Q: What surface does the binder cover?

A: A patch of helices and neighbouring loops on the EIIA component of a bacterial ascorbate-specific PTS system. Every structure and change in binding here is computed, not measured.

Q: The target sequence is: MLLTQMLDAGHVNFKERCADWQSAIRAGCEPLVASGAVDAAYADEIIASIEQYGPYIVIAPDIAMPHAQGNTTNVHQTAVSFMKVHKAVAFAADDRNKDARLFFTLASQNHEQHLENMSMLATMLDNEALIAELLTAQNNDDLRSIAAKFGI

The starting minibinder is: RKYSKIFLRALLLAVFYFKKNGVGPNDDQFKKILTKIAKKKLGDDYDEEEYEELFEKAAKAKSDEEIEKLLQ

Structure prediction before any mutation:
């Protein structure tokens, strides 16, 4: 359901590479900005939070869930977008466990909903077979096939 | 299976950084939300003493490395 919902909303994009993790955060927000779910400044909030507190958004090797901390006027609807970056993006120069290729950008309108949505997304991503297939996906058709296969 | 590492890591890191940022519900409200989410995810595998202790240690953590150690 979540992946199908992201595909239907156009909340998906693919990048060959990003110049740095800041560029990756901005790229991951592009579909949400385009749909009006968030303002462009939402990416700035996420970047500022990471610069202040470290790469808390990297929740497992290869997997990042970009999100801002706290309530923000930059989020107009709760939404998730998925971005695959073919070349791994480094969030810490000396820790390859902080590299990410799969980006699930989460926008939520309050802290309780945010934690619940993060837990639901993280539960989905605890499936190693799903992660392996997402890492091979190259386009929306691949993602549609994956969504059908895993019932998401 | 008993501990979903991605699930718990994501949840604990989010709480750690919300608390360090001074944003969001107070400590009691965070614990209630975490308990609700953990009970929903784990069902019969939820152990109240174990998870309340885990959440308290996570709230006191001073680094994400300390969060990682809690999950080992």

Substitutions are in the binder, and the residues they touch are the target's. Each trial builds on the running best and is compared with it. Binder Lys20 rests against Tyr53. Does Lys20→Gln gain or lose predicted affinity?

A: It gains, and becomes the running best. Gln20 hydrogen-bonds to Tyr53, so the amide probably supplies a more specific interaction than lysine does.

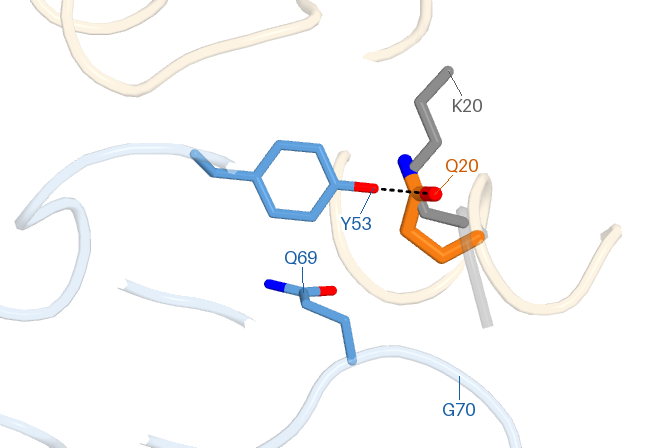
Lys20→Gln near target Tyr53, Gln69 and Gly70, with the old side chain gray, the new one orange and target residues blue. Only one of the repeated predictions is pictured each time, with dashes for its possible hydrogen bonds; a bond that most other predictions lack is treated as absent in the text.

Q: Phe7 contacts Ala122. Is predicted binding worse or better with Phe7→Val?

A: Neither, so Phe7 stays. Valine reaches Ala122 and Asp126, suggesting that this contact does not need a ring.

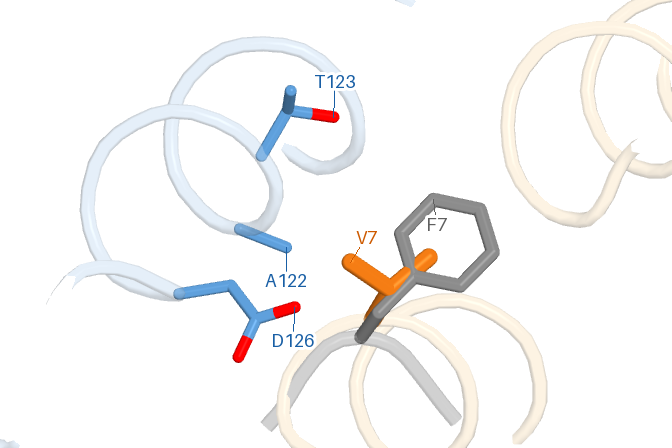
Phe7→Val near target Ala122, Thr123 and Asp126.

Q: Ile33 lies against Glu112 and Leu115, and Lys41 forms a salt bridge with Asp126. Is complex formation favoured or disfavoured by Ile33→Leu/Lys41→His?

A: It is predicted to be about the same, and neither is kept. Leucine keeps both contacts, while histidine only grazes Thr123 and Asp126. The salt bridge seems dispensable in this pairing.

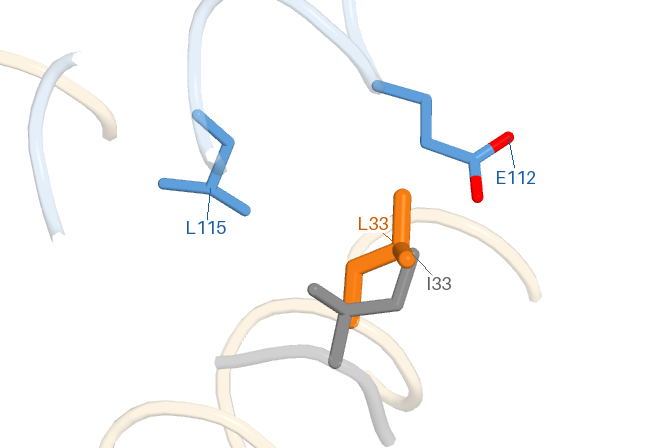
Ile33→Leu near target Glu112 and Leu115.

Q: Leu13 sits against Tyr56, while Lys62 and Ser63 brush Tyr53. Say we engineered in Leu13→Trp/Lys62→Trp/Ser63→Lys. Gain, loss, or no real change?

A: A large predicted loss, with no reliably placed complex. Tryptophan may crowd the interface, but the three effects cannot be separated.

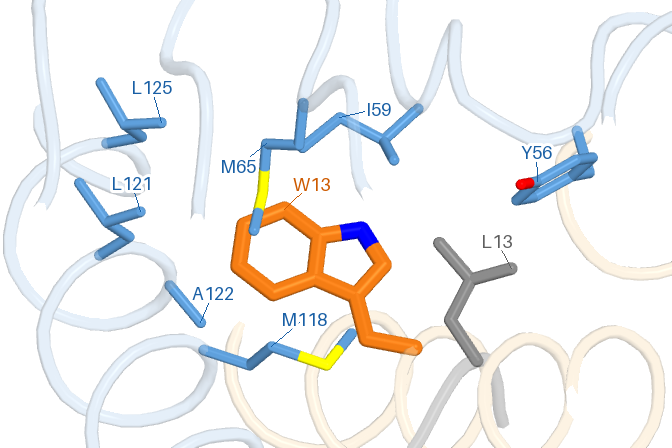
Leu13→Trp near target Tyr56, Ile59, Met65 and Met118.

Q: Gln20 hydrogen-bonds to Tyr53, and Gln29 skims Glu112. Up, down, or flat: how does Gln20→Gly/Gln29→His affect predicted binding?

A: Flat, so both glutamines stay. Glycine makes no lasting contact, and histidine still skims Glu112. The hydrogen bond therefore looks inessential, and the earlier gain may owe something to removing lysine.

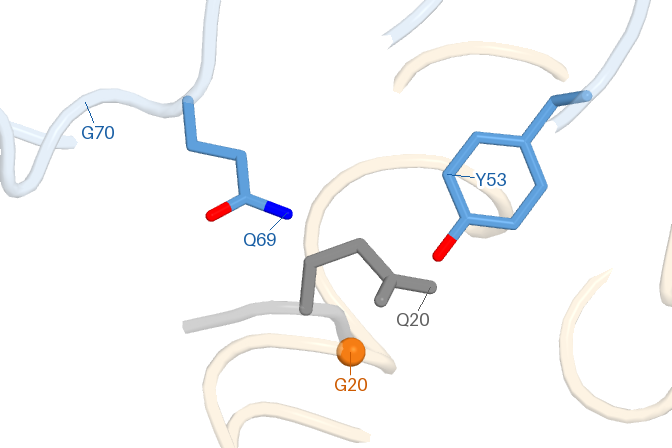
Gln20→Gly near target Tyr53, Gln69 and Gly70.

Q: Asn21 lightly touches Gly70 and Asn71. Does Asn21→Asp gain or lose predicted affinity?

A: Neither, and Asn21 stays. Aspartate hydrogen-bonds to His111 and the backbone of Gly70 and Asn71. The cost of stripping water from a charged group may cancel those bonds.

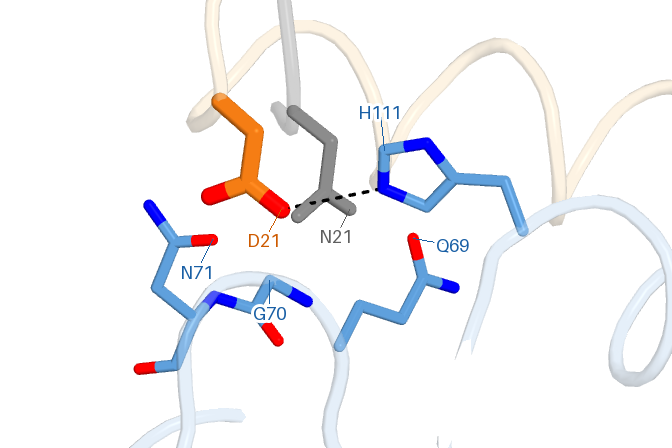
Asn21→Asp near target Gln69, Gly70, Asn71 and His111.

Q: Phe7 meets Ala122, Leu13 meets Tyr56, and Ile33 meets Glu112 and Leu115. Asp64 shares a backbone hydrogen bond with Tyr53, lies along Gly54, Pro55 and Tyr56, and pairs with Lys98. Is predicted binding worse or better with Phe7→Tyr/Leu13→Lys/Ile33→Leu/Asp64→Glu?

A: Worse, and the binder has no dependable placement. Burying a charge at position 13 could be costly, though this trial isolates nothing.

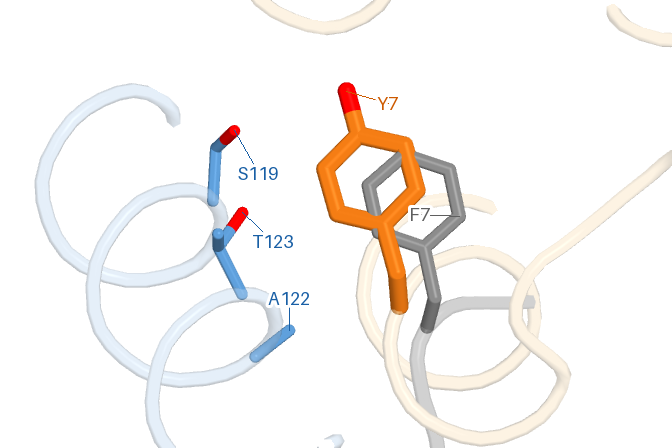
Phe7→Tyr near target Ser119, Ala122 and Thr123.

Q: Ile6 touches Ala60 and Leu125, and Ile37 touches Ser119. Is complex formation favoured or disfavoured by Ile6→Leu/Ile37→Phe?

A: Favoured in the prediction, and both join the running best. Leu6 adds Ile59 and Ala122, while Phe37 spreads across Leu115, Met118, Ser119 and Ala122. Binder Tyr17 also gains a hydrogen bond to His111. Fuller coverage of this largely nonpolar surface probably helps, though neither substitution can take sole credit.

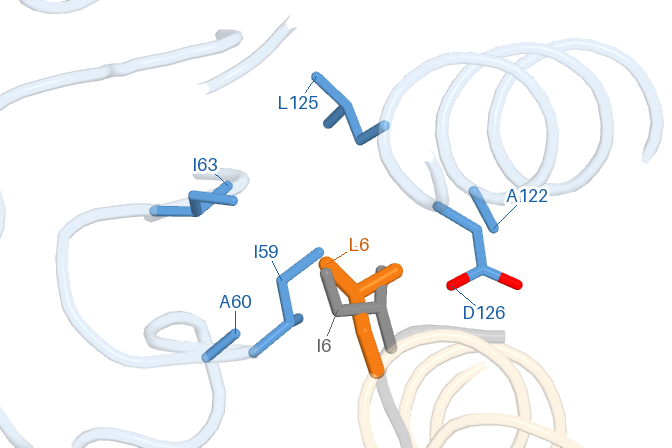
Ile6→Leu near target Ile59, Ala60, Ala122 and Leu125.

Q: Asp64 still lies along the stretch from Tyr53 to Tyr56 and pairs with Lys98. With Asp64→Glu alone, is there a gain, loss, or no real change?

A: A predicted loss. The binder sits differently, and glutamate retains only the Lys98 salt bridge. The charge is the same, so the extra length probably spoils the fit.

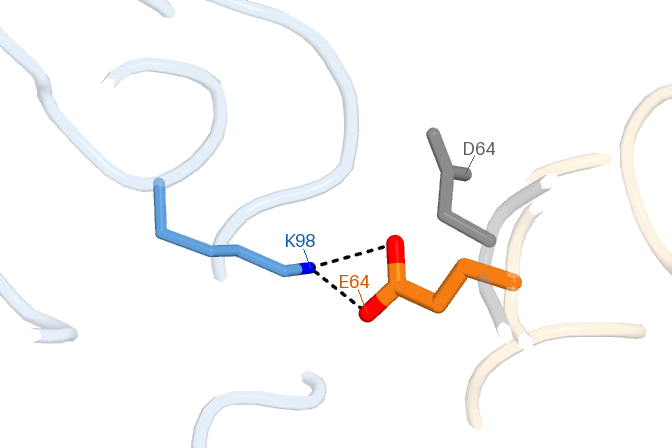
Asp64→Glu near target Lys98, with the old binder laid onto the new pose.

Q: Leu6 nestles among Ile59, Ala60, Ala122 and Leu125, and Phe18 touches His111 and Leu115. Up, down, or flat for Leu6→Asp/Phe18→Tyr?

A: Predicted binding goes far down, with no trustworthy pose. A carboxylate in that nonpolar pocket is the likelier cause, but the tyrosine hydroxyl may contribute.

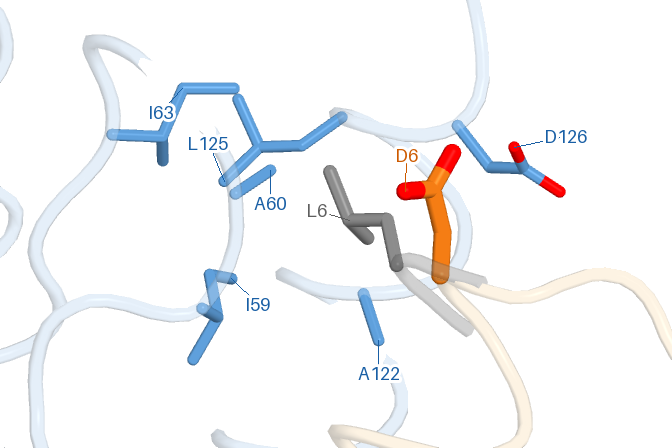
Leu6→Asp laid onto the earlier pose, near target Ile59, Ala60, Ala122 and Leu125.

Q: Phe18 touches His111 and Leu115, Val23 has no lasting contact, and Lys41 pairs with Asp126. Does Phe18→Ile/Val23→Leu/Lys41→Arg gain or lose predicted affinity?

A: It gains, and all three carry forward. Ile18 keeps Leu115, Arg41 keeps the salt bridge, and Leu23 reaches His111, as does binder Phe30. The combination may fit more closely around that histidine.

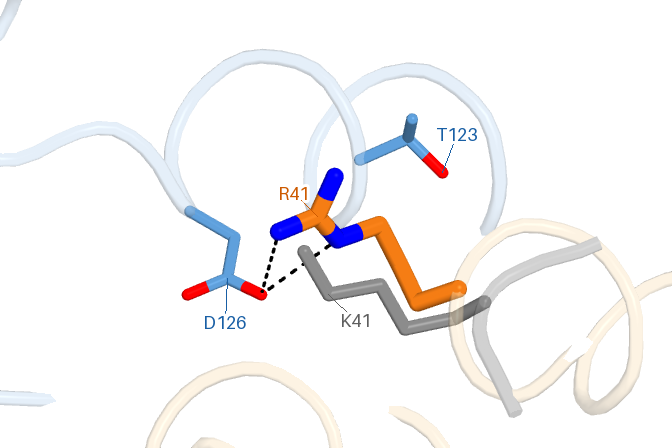
Lys41→Arg near target Thr123 and Asp126.

Q: Ala14 contacts Met118, Phe16 contacts Tyr53 and Gln69, Leu23 contacts His111, and Arg41 pairs with Asp126. Is predicted binding worse or better with Ala14→Ser/Phe16→Trp/Leu23→Ala/Arg41→Asn?

A: Worse. Trp16 lies against Tyr53 and Tyr56, but Ser14 only brushes Leu115 and Met118, Ala23 loses His111, and Asn41 trades the salt bridge for a hydrogen bond to Ser119. Binder Tyr17 also loses its bond to His111. These losses plausibly add up.

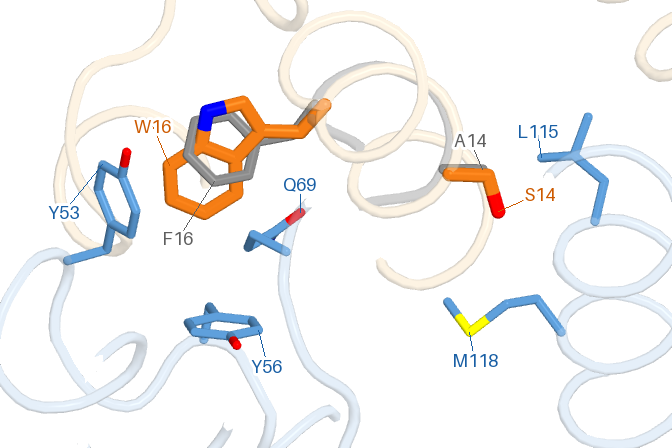
Phe16→Trp and Ala14→Ser near target Tyr53, Tyr56, Gln69, Leu115 and Met118.

Q: Binder Ile67, in the fourth helix, makes no lasting target contact. Is complex formation favoured or disfavoured by Ile67→Ser?

A: Strongly disfavoured in the prediction. Serine makes no lasting contact either. Elsewhere, binder Leu13 gains His67 and Met118, binder Phe7 loses Ala122 and Thr123, and binder Asp64 loses its bond to Tyr53. The interface shifts, but the contacts do not explain so large a drop.

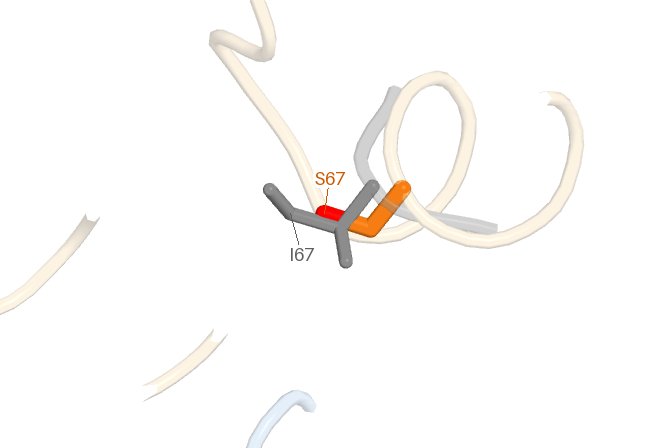
Ile67→Ser, with no target residue close enough to be drawn.

Q: Binder Leu70 also lacks a steady target contact. Say we engineered in Leu70→Ala. Gain, loss, or no real change?

A: A large predicted loss. Alanine stays clear of the target, while binder Phe37 loses Met118 and binder Asn21 gains Gly70 and Asn71. Leucine may support the binder's own fold, though these contacts cannot establish that.

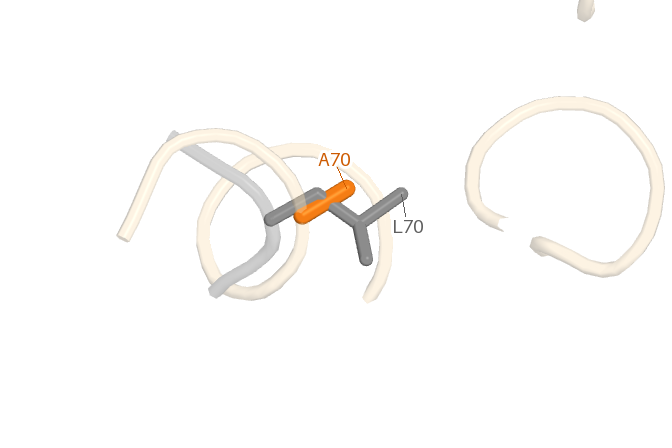
Leu70→Ala, with no target residue close enough to be drawn.

Q: Arg9 touches Ile59 near the like charge of Lys98, Ile33 touches Glu112 and Leu115, and Lys40 grazes Ser119, Met120 and Thr123. Up, down, or flat for Arg9→Lys/Ile33→Phe/Lys40→Gln?

A: Predicted binding is flat, and none is kept. Lys9 adds a hydrogen bond to the Val58 backbone but remains near Lys98. Phe33 swaps Glu112 for Ser119, Gln40 grazes Ser119, and binder Gln20 loses Tyr53 and Gln69. Gains and losses may balance.

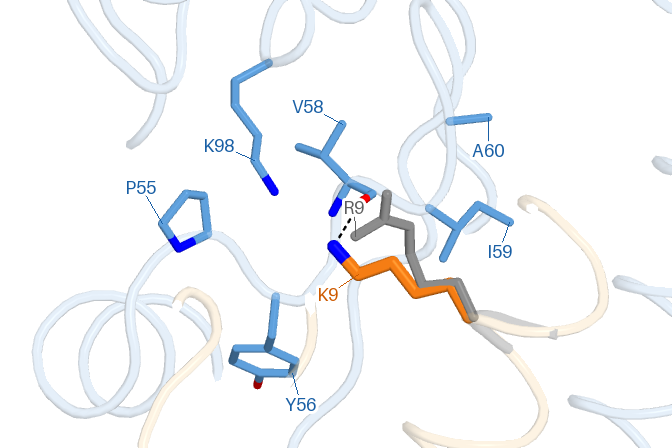
Arg9→Lys near target Val58, Ile59 and Lys98.

Q: Asp64 retains its contacts from Tyr53 to Tyr56 and its salt bridge with Lys98. Does Asp64→Phe gain or lose predicted affinity?

A: It loses. Phenylalanine keeps Tyr56 and the backbone bond to Tyr53, but gives up Gly54, Pro55 and Lys98. Together with the glutamate result, this suggests that aspartate's short side chain suits the spot.

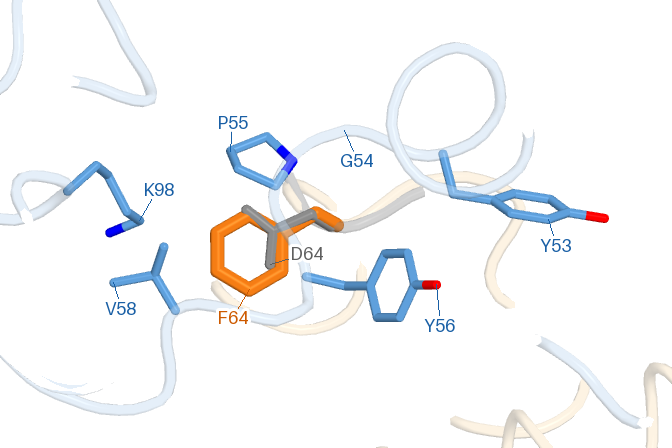
Asp64→Phe near target Tyr53, Gly54, Pro55, Tyr56 and Lys98.

Q: Arg9 touches Ile59. Tyr17 lies among Gln69, Gly70, His111 and His114, and hydrogen-bonds to His111. Is predicted binding worse or better with Arg9→Val/Tyr17→Val?

A: Far worse, with no reliable pose. Valine could hardly replace the tyrosine's reach or hydrogen bond, but losing the arginine may matter too.

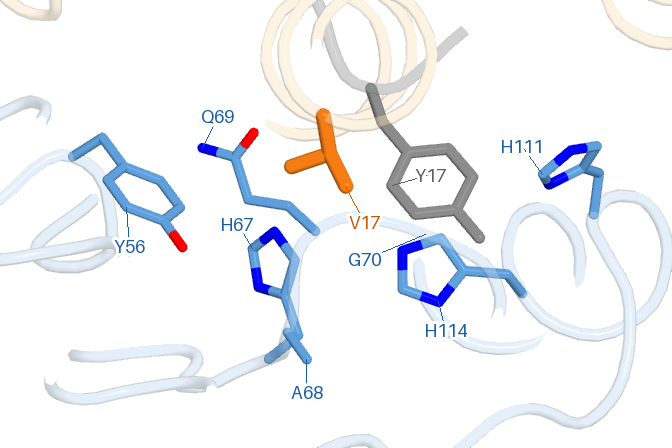
Tyr17→Val near target Gln69, Gly70, His111 and His114.

Q: Gly24 and Ile67 have no lasting target contacts, Ile33 meets Glu112 and Leu115, and Glu68 pairs with Lys98. Is complex formation favoured or disfavoured by Gly24→Asp/Ile33→Leu/Ile67→Ser/Glu68→Met?

A: Favoured in the prediction, and all four enter the running best. Leu33 keeps the same partners, and the other three make no steady contact. Binder Leu13 gains His67 and Met118 and binder Phe16 gains Tyr56, while binder Leu6 and Phe7 lose contacts. This does not readily explain the gain. Ile67→Ser alone is predicted to hurt badly, so its effect apparently depends on the accompanying substitutions.

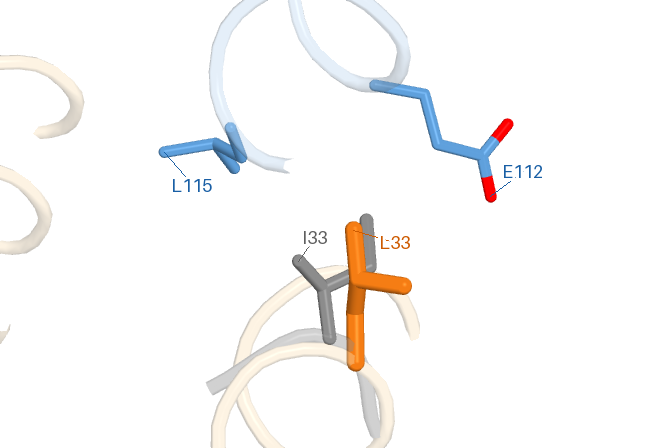
Ile33→Leu near target Glu112 and Leu115.

Q: Gln29, Lys57 and Lys60 make no lasting target contact. With Gln29→Lys/Lys57→Met/Lys60→Ser, is there a gain, loss, or no real change?

A: No real predicted change, so none is kept. Lys29 forms a salt bridge with Glu112, and the other two stay clear. An ion pair at the rim may add little because water competes for both charges.

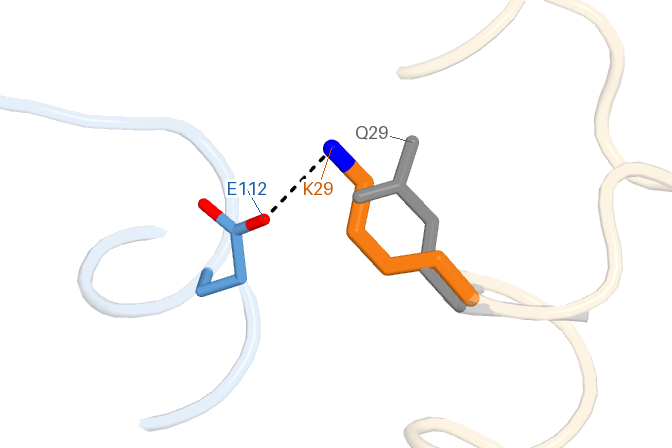
Gln29→Lys near target Glu112.

Q: Which design is best overall?

A: The one carrying Ile6→Leu/Phe18→Ile/Lys20→Gln/Val23→Leu/Gly24→Asp/Ile33→Leu/Ile37→Phe/Lys41→Arg/Ile67→Ser/Glu68→Met. It is predicted to bind far better than the start, with a confidently modelled interface.

Its sequence is: RKYSKLFLRALLLAVFYIKQNGLDPNDDQFKKLLTKFAKKRLGDDYDEEEYEELFEKAAKAKSDEESMKLLQ

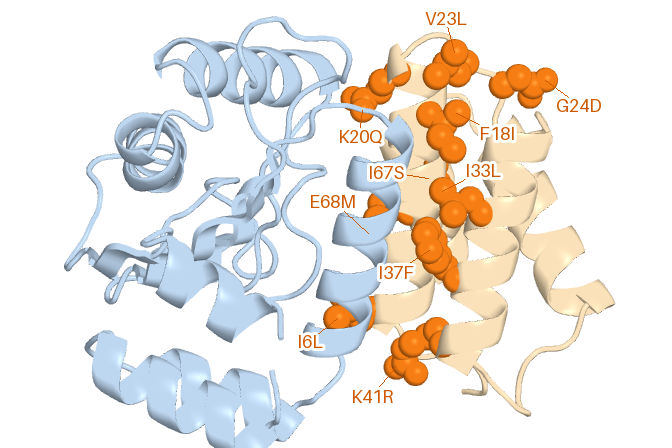
The final complex, with the target pale blue, the binder pale orange and side chains that differ from the start as orange spheres.

Q: What does this target want from a binder?

A: The predictions favour broad nonpolar coverage from the binder's first two helices. Leu6 fills the pocket by Ile59, Ala122 and Leu125, and Leu13 meets Tyr56, His67 and Met118. Binder Ile18, Phe30, Leu33 and Phe37 surround target Leu115. Aromatic side chains suit positions 16 and 17, with Phe16 against Tyr53 and Tyr56, and Tyr17 hydrogen-bonded to His111, which binder Leu23 also covers.

Around these, they favour binder Gln20 and Asn21 by target Gln69 and Gly70, Arg41 opposite target Asp126, and a short aspartate at 64 beside target Tyr56. Extra hydrogen bonds or salt bridges at the rim bring no clear predicted benefit.

They argue against glutamate or phenylalanine at binder position 64, and against shrinking Leu70 or changing Ile67 to serine on its own. Less certainly, since these substitutions come only in combinations, they argue against a charge at 6 or 13, tryptophan at 13, and a small side chain at 17.